# Mutating a minibinder against an AraC family regulator

The target is a bacterial AraC family transcriptional regulator.

Target sequence: MARSKGAGQLAALLRLLAEVAEAPESDLALLSSRSFTLSAESHYQKAISKSVQHLVANFRDEVRLEDLLSISGLSRPTFARQFKQHSGHSFSAFVNELRLQAARRELRDGERSVLDIALACGFRQVTFFNRLFKREMGCTPVEYRKKQRRKGGKR

Starting binder: MSDEERRKRLARALFKMLLAIMVVFVDTGGLTREKAEAMTQLLIEVQQGNISDPETRRQLREIFKEGMDFKKKFDPEEVKAIKIALEILDEQ

Structure prediction before any mutation:
Amino acid sequence: MARSKGAGQLAALLRLLAEVAEAPESDLALLSSRSFTLSAESHYQKAISKSVQHLVANFRDEVRLEDLLSISGLSRPTFARQFKQHSGHSFSAFVNELRLQAARRELRDGERSVLDIALACGFRQVTFFNRLFKREMGCTPVEYRKKQRRKGGKR
Amino acid sequence: MSDEERRKRLARALFKMLLAIMVVFVDTGGLTREKAEAMTQLLIEVQQGNISDPETRRQLREIFKEGMDFKKKFDPEEVKAIKIALEILDEQ
Repeated sequence: MARSKGAGQLAALLRLLAEVAEAPESDLALLSSRSFTLSAESHYQKAISKSVQHLVANFRDEVRLEDLLSISGLSRPTFARQFKQHSGHSFSAFVNELRLQAARRELRDGERSVLDIALACGFRQVTFFNRLFKREMGCTPVEYRKKQRRKGGKR
Repeated sequence: MSDEERRKRLARALFKMLLAIMVVFVDTGGLTREKAEAMTQLLIEVQQGNISDPETRRQLREIFKEGMDFKKKFDPEEVKAIKIALEILDEQ
């Protein structure tokens, strides 16, 4: 009864969700009601929210830290700390996650080369894209495309 | 695995799923300014583990349901993850 799974972080997260869904009611307390006594709209939270919205709109293009500092009104050290605190990611990691999500969709749905997809999604170096993709997905972009074509059948 | 670590891993999973849905909405032209603001707020709330608020849970549920309208844009494992998230969000 062995499961054959890639070593990707997405697959691990999916297994965790399945485990949580099968857990006793007490273990599902993660989603139970908790009083959120802090303001949902702190000064820093609003500033980071504006920065995230800008990133979501622009991640395929060049994203300049200076623009986010201007949007947020924060100094570079404060922005770095607050962005990580609120989003759970460094600025660079967050941008790369958005780009990776877009690249996965293009690999599945289109015929462009891996190089063209990486560049279209905003990555500057294909070698970095390939390493990041394998780390997060557990397989290469070429392998991912082949796997999705087998699962999807028709184009 | 401790309850704290389980919470962190769940938050991370929900966060990644929200990002995946957000990218699909961008690609399909369905990300209005209002939706972008709501989803960005949800990303922050999920990362902080503040998903107990009934309105936050309602908004998360609606976003994941909308994601299912685009299930062809997701691989089968992502579709399964969205369905599991909806089950978790419906339970109290």

All structures and binding effects described here are computed predictions, not measurements.

## V24D/V26I

Problem: How does the starting binder fare with V24D/V26I in its first helix?

Solution: The candidate ranks lower, so the start remains the incumbent. Binder Val24 rested against target Arg105, and Val26 grazed target Val56. The mutant cannot be placed reliably. Aspartate may be costly to bury, but neither mutation is tested alone.

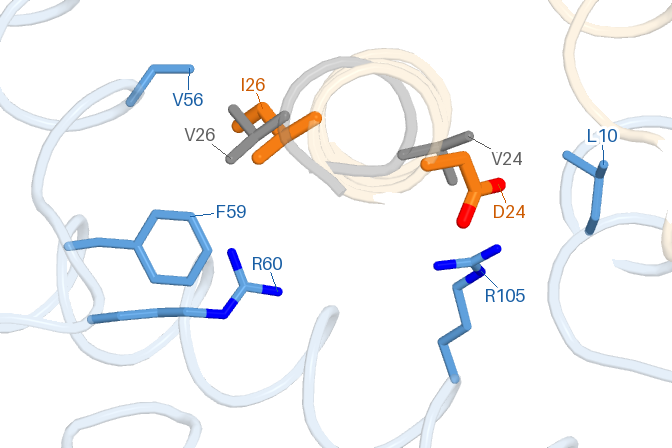
V24D/V26I near target Val56, Arg60 and Arg105, with old side chains gray, new ones orange and target residues blue. Each close-up shows one of several predicted models, with close polar atoms joined by dashes; the text follows the consensus of the predictions, so the two can differ.

## I44V

Problem: What does I44V do in the binder's second helix?

Solution: It brings a predicted loss and is dropped. Ile44 lay against target Gln45, Ser49 and His86, whereas valine retains only His86. One carbon shorter, it probably leaves this space underfilled.

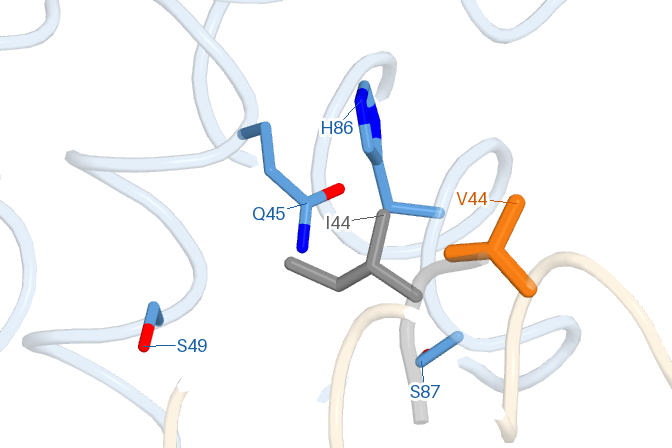
I44V with target Gln45, Ser49, His86 and Ser87.

## Q48L

Problem: How does Q48L, late in the second helix, compare?

Solution: This candidate ranks higher and becomes the incumbent. Gln48 only brushed target Phe36 and His86. Leucine meets target Leu38, and the binder's neighboring Gln47 gains contact with His86. A nonpolar side chain plausibly suits these hydrophobic and aromatic neighbors better than an amide.

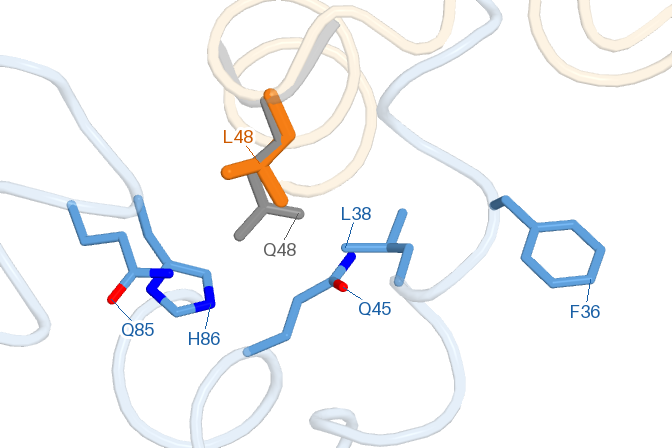
Q48L among target Phe36, Leu38 and His86.

## M22N

Problem: What follows from M22N in the first helix?

Solution: The result is a large predicted loss, and Met22 stays. Methionine lay against target Val56; with asparagine, no dependable binding position emerges. A short polar amide is probably a poor substitute for a flexible, nonpolar chain beside valine.

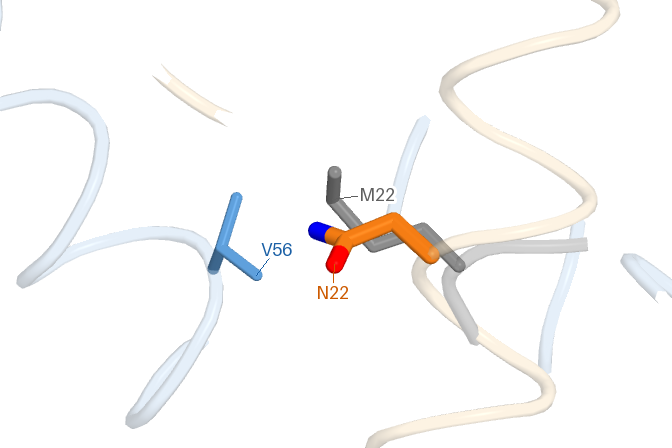
M22N beside target Val56.

## D53N

Problem: Does D53N, in the loop after the second helix, matter?

Solution: The mutant is expected to be a stronger binder and takes over as incumbent. Neither residue touches the target consistently, so removing the charge seems to act indirectly. The binder shifts: its Arg6 and Arg7 settle against target Leu30, and its Ser52 forms a backbone-to-backbone hydrogen bond with target Leu31. Binder Val24 leaves target Arg105.

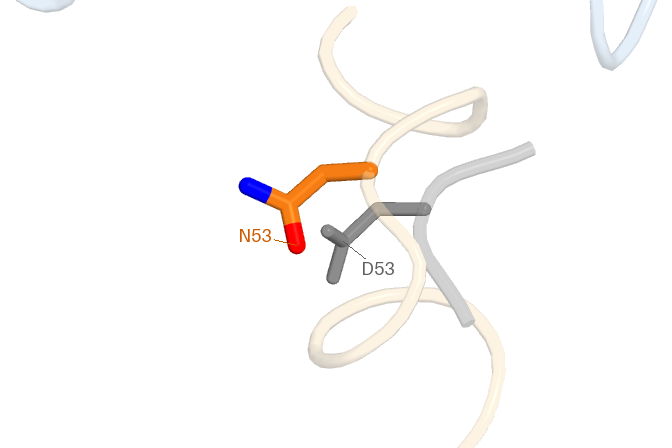
D53N, with no target residue close enough to draw.

## R7L

Problem: What happens with R7L, early in the first helix?

Solution: It ranks far lower and is discarded. Arg7 leaned on target Leu30 and hydrogen-bonded to target Ser33, while leucine finds no lasting partner. The binder moves, and its Ser52 loses hold of target Leu31 and Ser32. Arginine's reach and polar tip apparently help anchor this end.

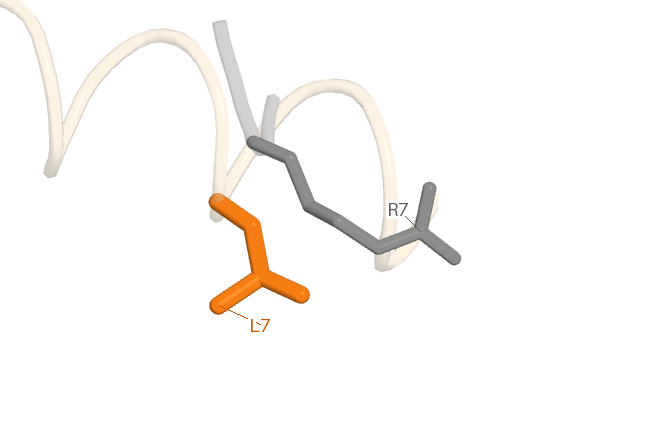
R7L, with the old binder overlaid on the new pose and no target residue near enough to show.

## F15W/K73H

Problem: How does F15W/K73H, in the first and third helices, fare?

Solution: A much weaker binder is expected, so neither mutation is kept. Phe15 fitted against target Ser87, His89 and Phe94; tryptophan loses Ser87. His73 makes a backbone hydrogen bond to target Arg108, which Lys73 only skimmed. Salt bridges from binder Lys16 to target Glu136 and binder Glu78 to target Arg105 vanish, though binder Asp27 gains one to Arg105. The larger ring may fit badly, but the two effects cannot be separated.

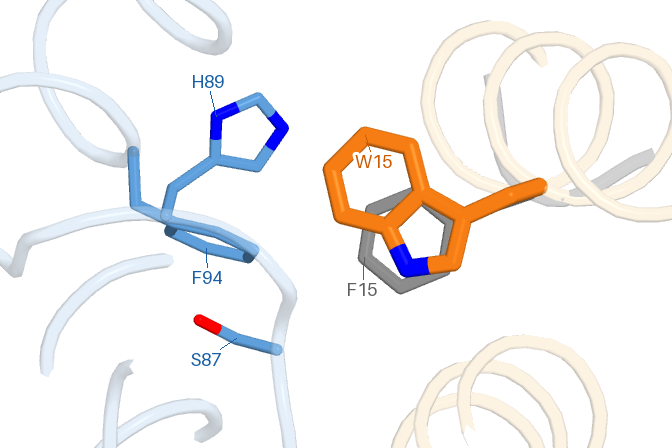
F15W with target Ser87, His89 and Phe94.

## V26N

Problem: What is the effect of V26N in the first helix?

Solution: The candidate ranks below the incumbent and is set aside. Asparagine sits more closely against target Val56 than valine did, yet binder Val23 loses target Gln101 and Ala102. A polar group beside a nonpolar residue may be a poor trade for that packing.

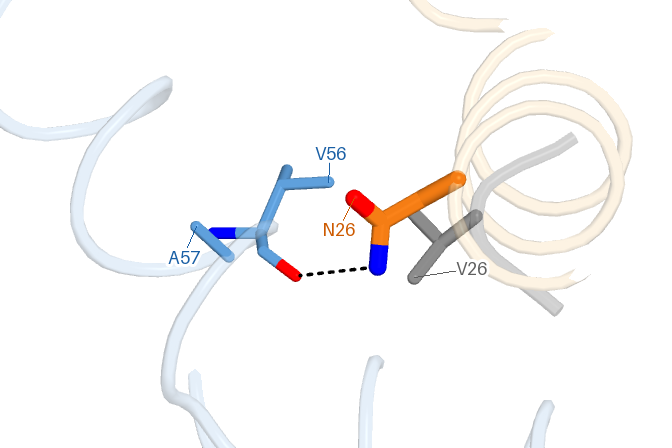
V26N near target Val56 and Ala57.

## D75P

Problem: How does the loop before the binder's fourth helix respond to D75P?

Solution: The predicted loss is large, and Asp75 is retained. Aspartate formed a salt bridge with target Arg104, hydrogen-bonded to Tyr144 and rested on Gln148. Proline merely grazes them. It has neither charge nor side-chain hydrogen-bonding groups, which likely explains the drop.

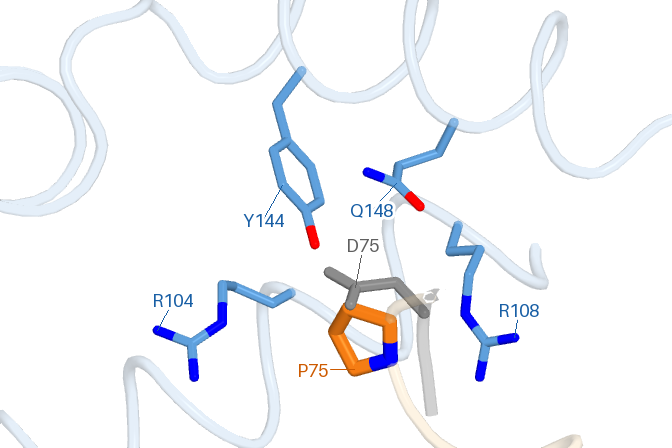
D75P with target Arg104, Arg108, Tyr144 and Gln148, the old binder overlaid on the new pose.

## M17I/L48M

Problem: Where does M17I/L48M, in the first and second helices, rank?

Solution: It ranks lower, and the incumbent stands. Position 17 trades a faint touch on target Leu14 for one on target Leu17. Leu48, by now only loosely engaged, gives way to an equally peripheral methionine near target Gln85 and His86. Elsewhere, binder Ala13 leaves target Leu13 and binder Ser52 loses its backbone bond. These contacts do not reveal which mutation is responsible.

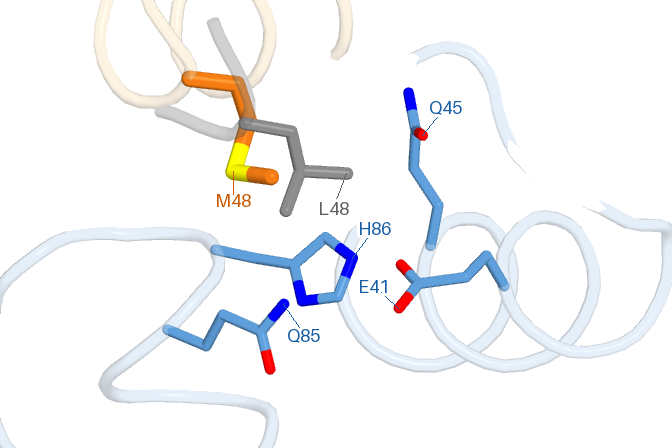
L48M near target Gln45, Gln85 and His86.

## Q41S/S52I

Problem: What comes of Q41S/S52I, in the second helix and the following loop?

Solution: The pair gives a predicted loss and is not adopted. Ser41 is apparently too short to keep Gln41's hydrogen bond to target Gln45. Ile52 lies against target Leu28 and Ala29, giving up Ser52's backbone bond to Leu31 and its contact with Ser32. The new packing seems not to repay the lost bonds, though either mutation could be the cause.

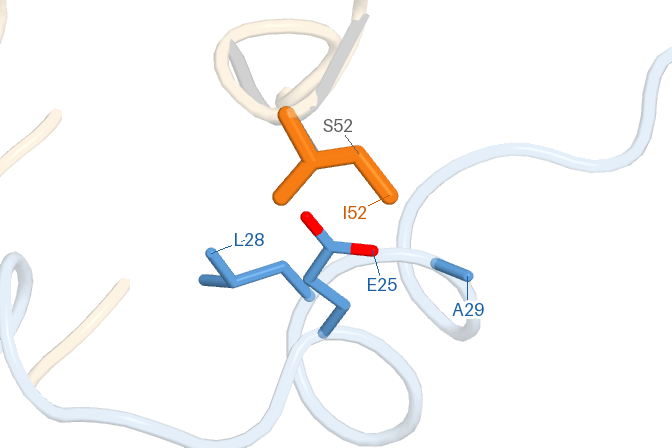
S52I with target Glu25, Leu28 and Ala29.

## Q47S

Problem: What does Q47S change in the second helix?

Solution: This candidate ranks far lower, so Gln47 remains. Glutamine stretched across target His86, Ser87 and Gly88. Serine hydrogen-bonds to the His86 backbone but packs only against Ser87, and binder Lys16 loses its salt bridge to target Glu97. Broad coverage appears to matter more than the new bond.

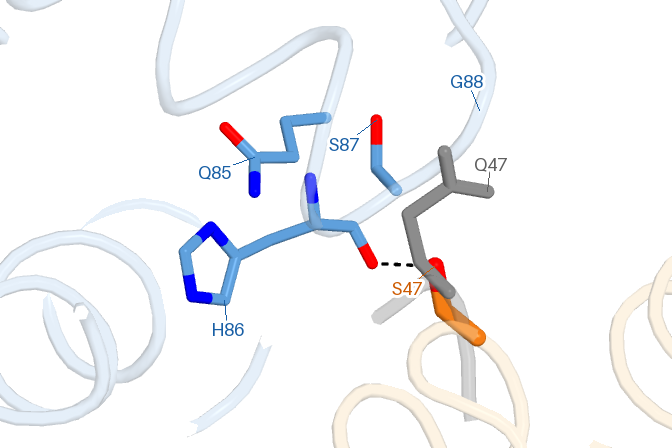
Q47S alongside target His86, Ser87 and Gly88.

## G49H

Problem: How does G49H, just past the second helix, turn out?

Solution: It is expected to be a much weaker binder and is rejected. Glycine lightly touched target Arg34 and Phe36; histidine does no more with Ser32 and Ser33. Binder Gln41 loses its bond to target Gln45. The contacts hardly explain so large a drop; the turn may need glycine's backbone freedom.

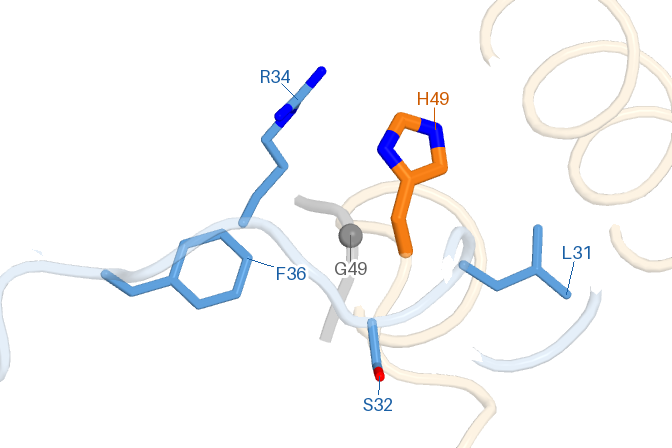
G49H near target Leu31, Ser32, Arg34 and Phe36.

## A38L/T40A

Problem: What does A38L/T40A do to the second helix?

Solution: It yields a predicted gain and becomes the incumbent. Binder position 38 has no consistent target contact before or after. Ala40 keeps threonine's contacts with target Ser49 and Val52 but releases Gln53. Binder Glu37 now meets that Gln53, and binder Ile44 reaches target Ile48. The smaller residue may let the helix sit closer, and both new residues favor helices, but the credit cannot be divided.

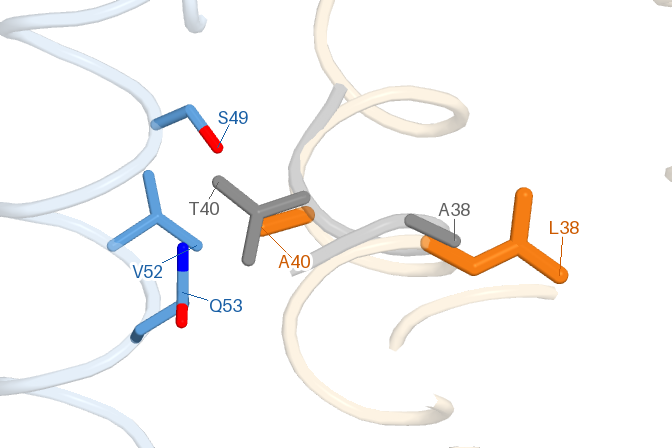
A38L/T40A with target Ser49, Val52 and Gln53.

## A40I

Problem: How does A40I, in the same helix, compare with the incumbent?

Solution: It ranks far lower, and Ala40 is kept. Isoleucine adds target Gln53 to alanine's contacts with Ser49 and Val52, but binder Ile44 loses target Ile48 and binder Leu10 loses target Leu31. Like the earlier threonine, isoleucine branches close to the backbone, and its bulk may hold the helix away.

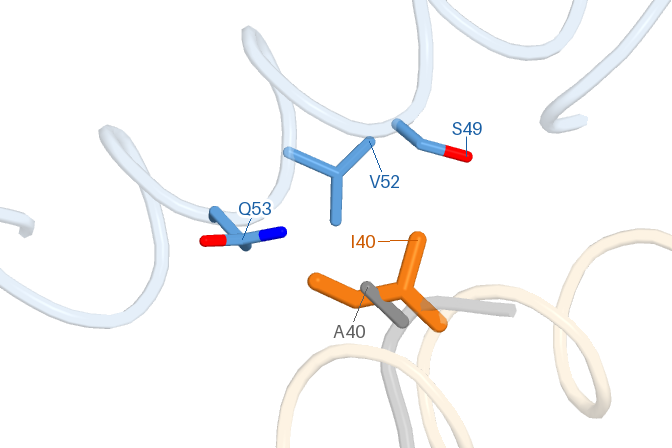
A40I against target Ser49, Val52 and Gln53.

## The final design

The best design carries A38L/T40A/Q48L/D53N. It ranks far higher than the start, and its interface is predicted with confidence.

Final binder: MSDEERRKRLARALFKMLLAIMVVFVDTGGLTREKAELMAQLLIEVQLGNISNPETRRQLREIFKEGMDFKKKFDPEEVKAIKIALEILDEQ

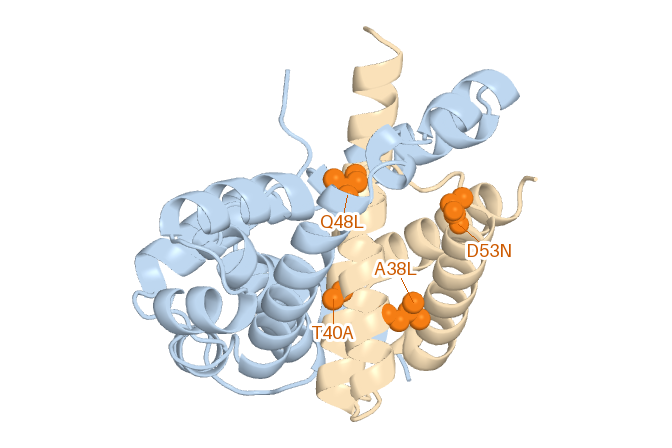
The final complex, with the target pale blue, the binder pale orange and side chains that differ from the start as orange spheres.

## What this target wants

Along the binder's first helix, the predictions favor nonpolar side chains: Phe15 and Leu19 against target Phe94, Met22 against Val56, and Val23 against Gln101 and Ala102. Leu10 and the fourth helix's Ala81 and Ile84 cover the target's N-terminal helix, though these positions go untested.

In the second helix, the favored pattern is a small residue at 40, a full-length isoleucine at 44, a long glutamine at 47 and leucine at 48, the last three around target His86. The following loop does best with Gly49, Ser52 and an uncharged Asn53, which ends up against target Phe36.

Polar anchors complete the modelled interface. Binder Arg7 bonds to the backbone of target Leu30, and binder Asp75 engages target Arg104 and Tyr144. Further salt bridges run from binder Lys16 to target Glu97 and Glu136, Asp27 to target Arg60, and Glu78 to target Arg104 and Arg105.

The predictions disfavor asparagine facing target Val56, shorter side chains at binder positions 44 and 47, bulk at 40 and 49, and nonpolar replacements for Arg7 or Asp75. An added contact is no guarantee of a predicted gain when it comes at the expense of others.